# Editing a nanobody against a RelE/ParE family toxin

A surface that mixes an exposed aromatic ring with charged and small polar side chains poses a chemical problem: a binder must cover the greasy part without stranding the polar groups away from water. The site here is such a surface, on a type II toxin-antitoxin system RelE/ParE family toxin from Brevundimonas sp.

Target sequence: MTFSVIVQSPARRDLIRLGDFLVNDNPRAALAAVDAIEAALRSLVTFPERGAEHGYGRRLVIPFGQSGYLADYRIVGVEVHIERVLHMREDR

Starting nanobody: EVQLVESGGGLVQPGGSLRLSCAASGRTISSFVVGWFRQAPGQEREFVALIFIRNGITDYSDSAKGRFTISRDNAKNTVYLQMNSLKPEDTGVYFCAAQDLSDTDEDYWGQGTQVTVSS

This is the structural model for those sequences.
């Protein structure tokens, strides 16, 4: 069984927002953070169930430096739908 | 091409410990994420732990946190799962799985090793 990862529109906008914020604050850290997020999301192809149950879906914790990111996703058949990507301190 | 071979399973009493090994061959796994799943009879497989080989970052399921430790030995091209404080609920077949994050639509799976925790 092969899963695919599909980044939904809200999550795509989240990634753009996070990338823009990080580039303005620290460009080298921004590149590393984007790489960490992408690697974590790609790992869901093989490890789709690594995120803890959260609401009606799952939440993946992505550690980075002294903080990290959260990816909210659902498993739909053989697809992993990434619905949101947030910094750990962002509102719900 | 990568082949994964698990070892270290067995029968153990509750509270005991086991160390599982996942030996990779074919090529080095430096760009891989490697991890463990388990499956009890009649149940869906369940994520246990993973490690990003490049940077050593790990993640664990809620049931594994605090009791299990995943680690790597890059010289041996091998990933380990140290399982402590084992419970009957940990019983199942443990599978090693790997994905090359640098070049990948393929994942690799081992054959599984049985872990049985009973009093």
């Amino acid at each position: 069984m092969t899963f695919s990862v599909i980044v939904q529109s809200p999550a795509r906008r989240d990634l753009i927002r996070l990338g823009d914020f990080l580039v303005n604050d620290n460009p080298r850290a921004a590149l590393a953070a984007v790489d960490a997020i992408e690697a974590a999301l790609r790992s869901l192809v093989t490890f789709p169930e690594r995120g803890a149950e959260h609401g009606y879906g799952r939440r993946l914790v992505i550690p980075f430096g002294q903080s990290g990111y959260l990816a909210d996703y659902r498993i739909v058949g053989v697809e992993v739908h990434i619905e949101r990507v947030l910094h750990m301190r962002e509102d719900r | 091409e990568v082949q994964l071979v698990e070892s270290g399973g067995g029968l153990v009493q509750p509270g005991g410990s086991l160390r599982l090994s996942c030996a990779a061959s074919g090529r080095t796994i430096s760009s891989f994420v490697v991890g463990w799943f388990r499956q009890a009879p009649g149940q869906e497989r369940e994520f246990v732990a993973l490690i990003f080989i490049r940077n050593g970052i790990t993640d664990y399921s809620d049931s594994a946190k605090g009791r299990f430790t995943i680690s790597r030995d890059n010289a041996k091209n091998t990933v380990y799962l140290q399982m402590n404080s084992l419970k009957p609920e940990d019983t199942g077949v443990y599978f090693c799985a790997a994905q090359d994050l640098s070049d990948t639509d393929e994942d690799y799976w081992g054959q599984g090793t049985q872990v049985t925790v009973s009093s």

Numbering runs sequentially along each chain and follows no antibody scheme. All structures and binding effects here are model predictions, and experiments might show something different.

At the start, binder V33, F37, F47, L50 and A97 surround target F47 (both chains have a phenylalanine at 47). Binder D59 pairs with target R50, while binder Q99 hydrogen bonds to a target helix. Each variant is made from, and compared with, the best design so far, called the parent.

1. L50E+F52T changes two CDR2 residues: L50 lies against target F47 and R50, and F52 against target A39, S43 and R50. The variant is expected to be a weaker binder, so the parent stays. No reliable pose emerges. Glutamate might seem a good partner for the target arginine, but losing nonpolar cover probably costs more than any pairing returns.

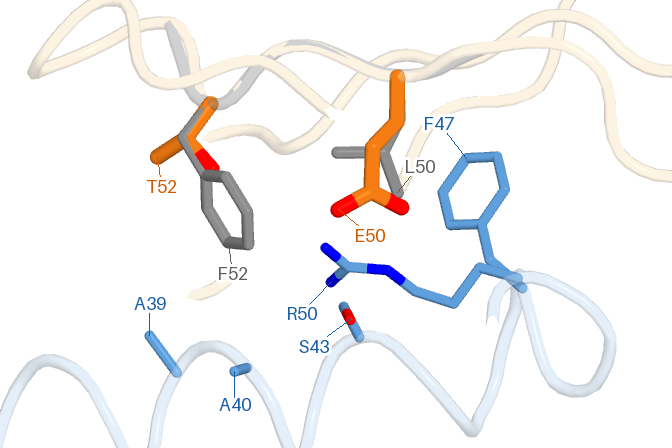
L50E+F52T laid onto the parent's pose near target A39, S43, F47 and R50, with old side chains gray, new ones orange and target residues blue. The close-ups each come from a single predicted structure, whose polar contacts are dashed; the text goes by what most predictions agree on, which may be fewer bonds.

2. F52M+D59Q replaces the same CDR2 ring along with D59, which rests on target R50 and forms a salt bridge with it. A weaker binder is expected, and the pair is dropped. The variant cannot be placed with confidence. Neutral glutamine cannot keep the salt bridge, a plausible cause, although the two edits are not tested separately.

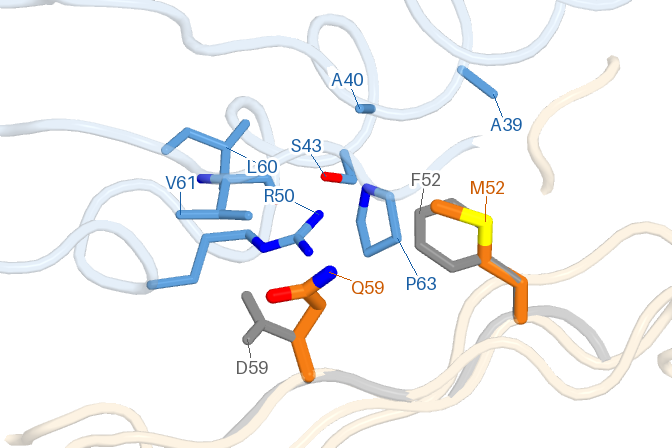
F52M+D59Q overlaid on the parent's pose, with target A39, S43, R50 and P63.

3. V33I+L101R alters V33 in CDR1, which touches target F47, and L101 in CDR3, which grazes target A39, R42 and S43. This variant is also expected to bind more weakly and is set aside. Its pose is uncertain. Isoleucine may crowd the target ring, or the new arginine may be repelled by target R42.

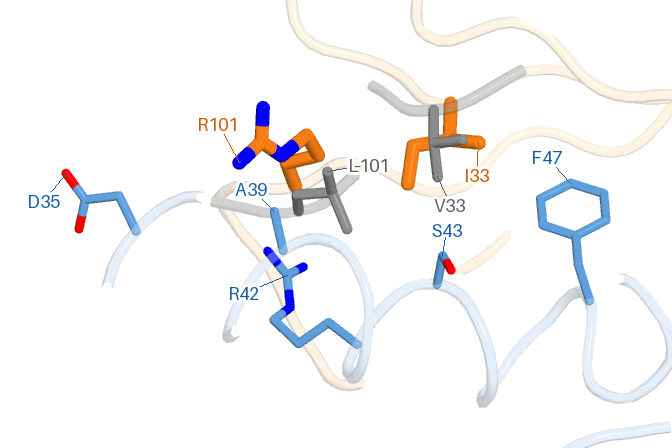
V33I+L101R beside target D35, A39, R42, S43 and F47.

4. S102G+D107A trims two CDR3 residues: S102 has no lasting target contact, and D107 sits against target T46. The result is expected to be a much stronger binder and becomes the parent. G102 only brushes target R42, and A107 target T46, but their neighbours gain contacts. Binder Q99 adds a hydrogen bond to the backbone of target T46, L101 settles against target R42, and D105 forms a salt bridge with that arginine. Binder E44 also no longer sits close to the like charge of target E49. Glycine's flexibility, the removal of a partly buried carboxylate, or both may let the loop seat better.

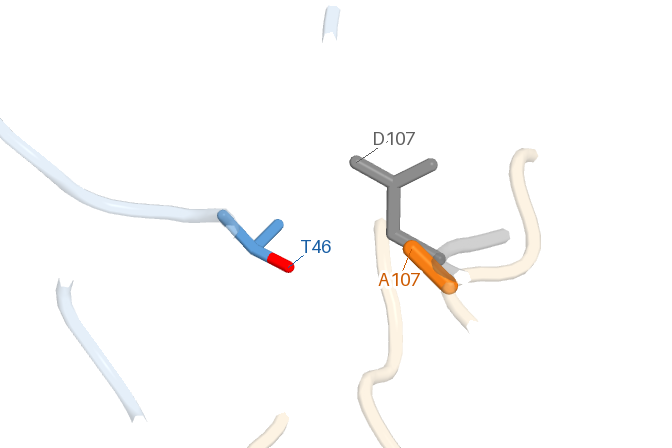
D107A next to target T46.

5. N55D puts a negative charge on a CDR2 residue that makes no persistent contact with the target. The variant is expected to be a stronger binder, and D55 is carried forward. The aspartate makes no persistent contact either, and binder F47 loses its contact with target E49. These contacts do not explain the gain.

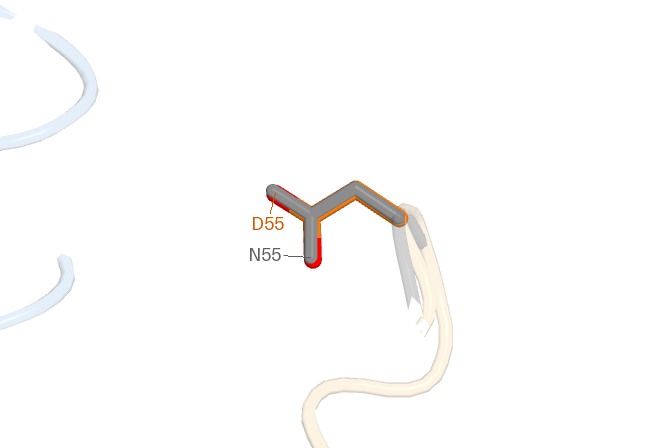
N55D, with no target residue near enough to be drawn.

6. Q99S+L101E edits CDR3 where it meets the helix. Q99 lies against target V45 and T46, and hydrogen bonds to the T46 side chain and the backbones of R42 and T46. L101 leans on target R42 and bonds to it through the backbone. A much weaker binder is expected, and the parent is kept. There is no dependable pose to inspect. Serine is probably too short for glutamine's hydrogen bonds, and glutamate may replace leucine's packing poorly.

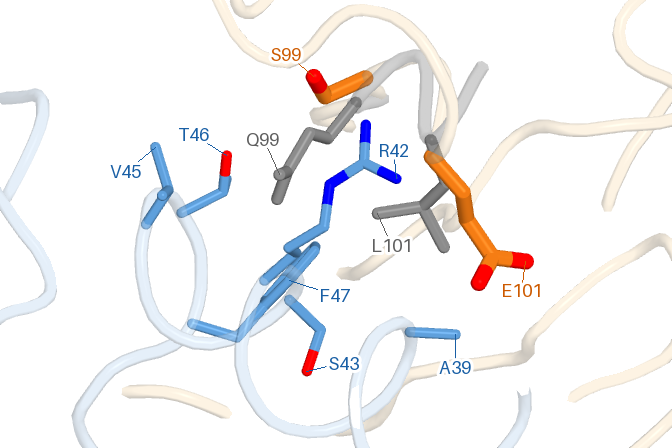
Q99S+L101E laid onto the parent's pose, with target R42, S43, V45 and T46.

7. G35F+D105Q changes G35 in CDR1, which just reaches target F47, and D105, which lies against target R42 in a salt bridge. Expected to be a much weaker binder, the variant is discarded. Its placement is unresolved. A phenyl ring may not fit where glycine sat, and glutamine gives up the charge pairing; either could account for the loss.

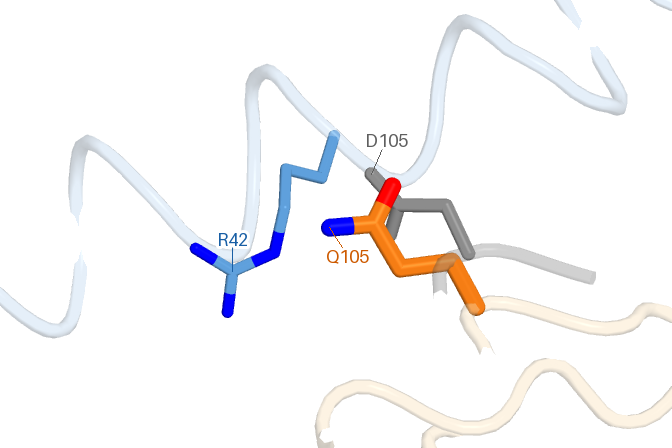
D105Q beside target R42.

8. L50Q+L101W replaces two binder leucines, the first against target F47 and R50 and the second against target R42. Binding is expected to be much weaker, so both leucines stay. With no trustworthy pose, the likely reasons come from chemistry alone: an amide is a poor cover for the target's ring, and tryptophan may be too bulky beside the helix.

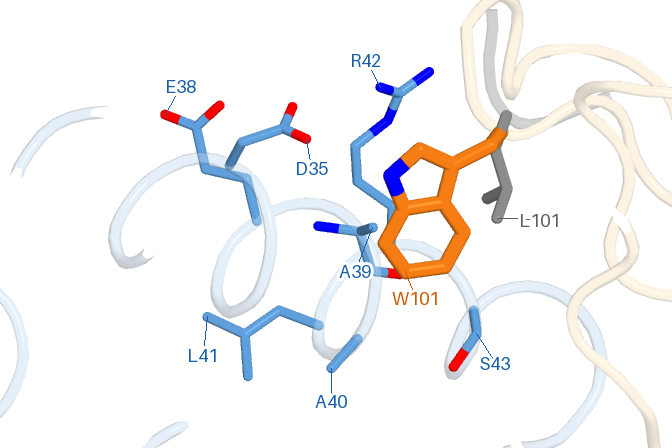
L101W overlaid on the parent's pose, with target D35, E38, A39, R42 and S43.

9. L50T+F52H returns to the CDR2 pair that together covers target A39, S43, F47 and R50. The variant is expected to be a much weaker binder and is not kept. The prediction settles on no clear pose. Both replacements are smaller and more polar, so, as in variant 1, the hydrophobic patch may be eroded.

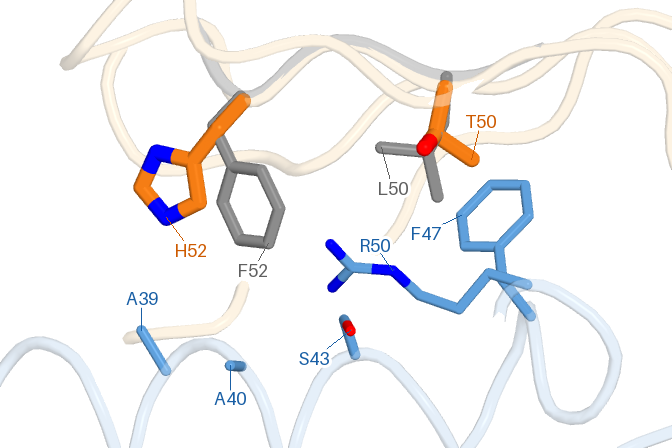
L50T+F52H laid onto the parent's pose, with target A39, S43, F47 and R50.

10. L101F+D105G changes two partners of target R42: the leucine that lies along it and the aspartate that pairs with its charge. The expectation is a much weaker binder, leaving the parent in place. The new contacts cannot be read reliably. Losing the salt bridge may matter, as in variant 7, but so may the larger ring or a looser loop.

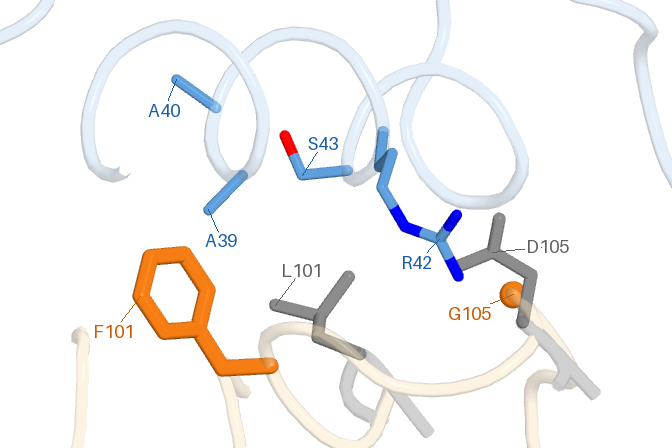
L101F+D105G near target A39, A40, R42 and S43.

11. D103S removes a CDR3 charge that only skims target R42. It is expected to be about as strong a binder as the parent and is not adopted. S103 makes a backbone hydrogen bond with target R42, while binder Q99 loses its bond to the backbone of target T46. The changes may offset each other, and this aspartate's charge appears dispensable.

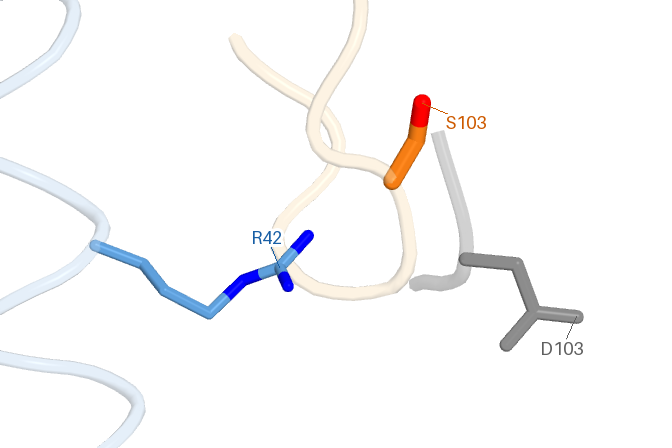
D103S beside target R42.

12. L101A+G102S edits CDR3 neighbours that both make backbone hydrogen bonds with target R42, against which L101 also rests. This pair is expected to give a weaker binder and is dropped. A101 keeps its backbone bond but now sits against target A39 instead of R42. S102 merely grazes R42, and binder Q99 loses its bond to the backbone of target T46. A shorter side chain or a less flexible backbone may loosen the loop's hold.

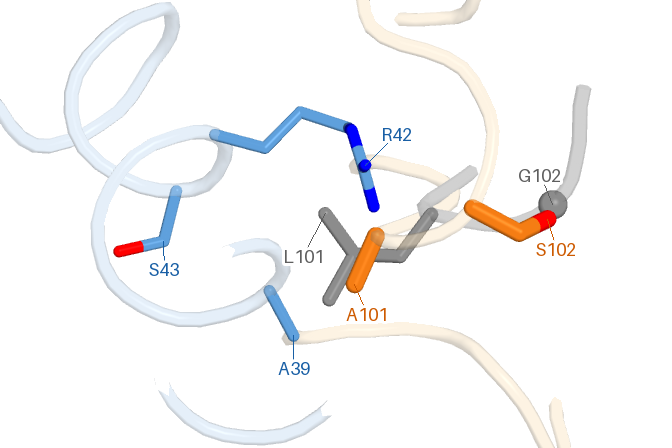
L101A+G102S with target A39, R42 and S43.

13. S31N+F52M changes S31 in CDR1, which has no regular target contact, and F52, which covers target A39, S43 and R50. The variant is expected to be a stronger binder, and both edits enter the parent. N31 stays out of contact, and M52 rests only on target A39. Binder L101 gains contact with target S43 and binder F47 regains target E49, though Q99 loses its bond to the backbone of target T46. Flexible, nonpolar methionine may let its neighbours fit better, but N31 could contribute too. Since F52M also appears in variant 2, suspicion there falls more on D59Q.

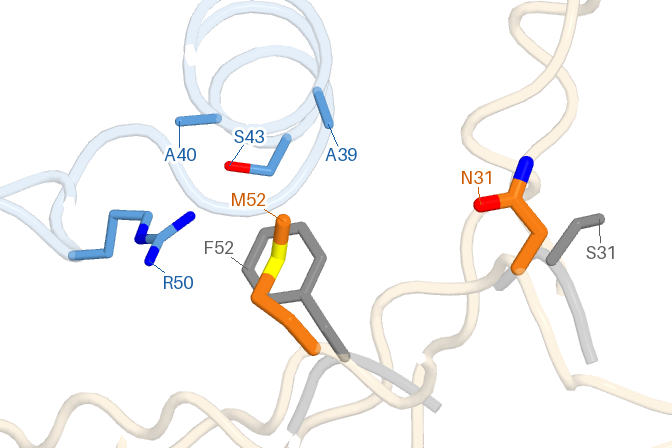
S31N+F52M, with target A39, A40, S43 and R50.

14. G102S+D103V alters two CDR3 residues that now touch target R42 only lightly. Expected binding is essentially unchanged, and the parent stays. Neither new residue holds a contact with the target, so these side chains seem peripheral. That points toward L101A as the liability in variant 12, although the parents differ.

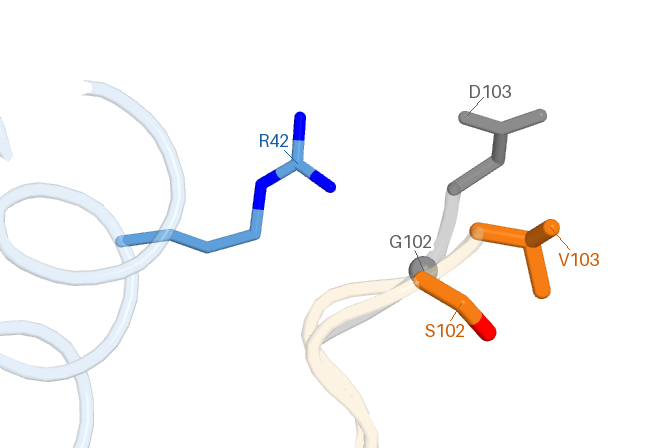
G102S+D103V near target R42.

15. L50Y alone replaces the CDR2 leucine that lies against target F47 and R50. It is expected to make a much weaker binder, so leucine is retained. No convincing pose is found. Tyrosine is probably too large, or its hydroxyl too polar, for this space. A need for a snug, nonpolar side chain would also fit the variants carrying glutamate, glutamine and threonine here.

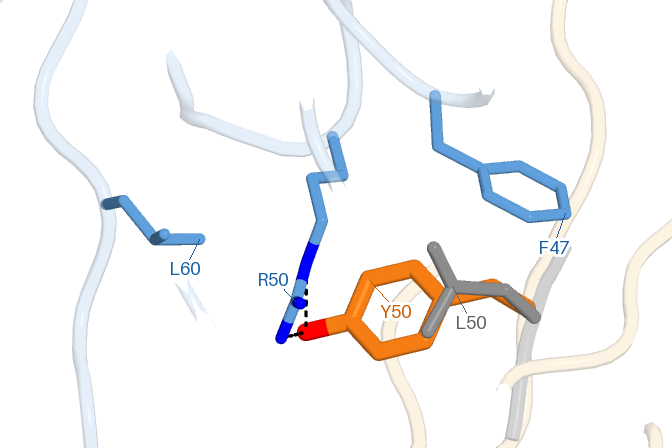
L50Y with target F47, R50 and L60.

16. V33L+R54K makes two conservative edits: V33 contacts target S43 and F47, and R54 in CDR2 forms a salt bridge with target D35. The variant is expected to be a much weaker binder and is rejected. L33 touches the same residues as valine, but K54 has no stable target contact. The lost salt bridge is the likelier cause, as lysine lacks arginine's reach and broad hydrogen-bonding head, though crowding by leucine remains possible.

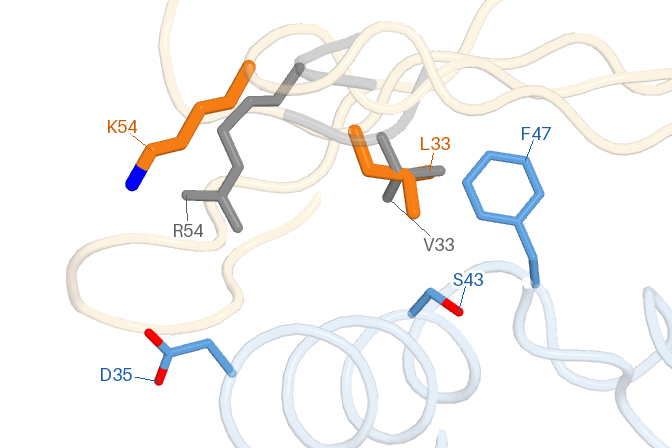
V33L+R54K with target D35, S43 and F47.

The best design overall is variant 13, which carries S31N+F52M+N55D+S102G+D107A. It is expected to be a much stronger binder than the starting nanobody, and its interface is predicted with confidence.

Final sequence: EVQLVESGGGLVQPGGSLRLSCAASGRTISNFVVGWFRQAPGQEREFVALIMIRDGITDYSDSAKGRFTISRDNAKNTVYLQMNSLKPEDTGVYFCAAQDLGDTDEAYWGQGTQVTVSS

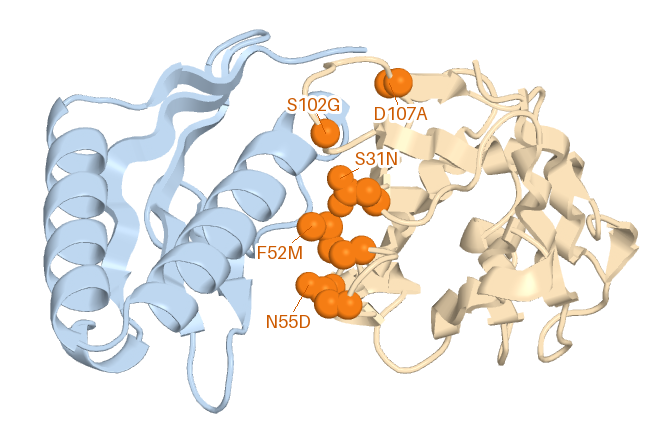
The whole final complex, with the target pale blue, the binder pale orange and the side chains that differ from the start as orange spheres.

The predictions favor a close-fitting hydrophobic cup around target F47, built from binder V33, F37, F47 and L50. The evidence is clearest for L50, where a single edit sharply weakens predicted binding. Around the cup, they favor complementary charges, with binder D59 facing target R50 and binder R54 facing target D35, while binder I57 rests on target P63. Binder D105 also seems worth keeping, though it is only edited in pairs and its bridge to target R42 is not among the final design's main contacts.

Along the target helix, the favored binder has glutamine at 99 to hydrogen bond with target R42 and T46, leucine at 101 against target R42 and S43, and a nonpolar residue such as methionine at 52 over target A39. G102 and A107 are favored as a pair, D55 helps for no evident reason, and position 103 tolerates change. The predictions argue against polar or bulky residues in the cup, against shortening Q99 or replacing L101, and against edits that break the salt bridges, however conservative they look.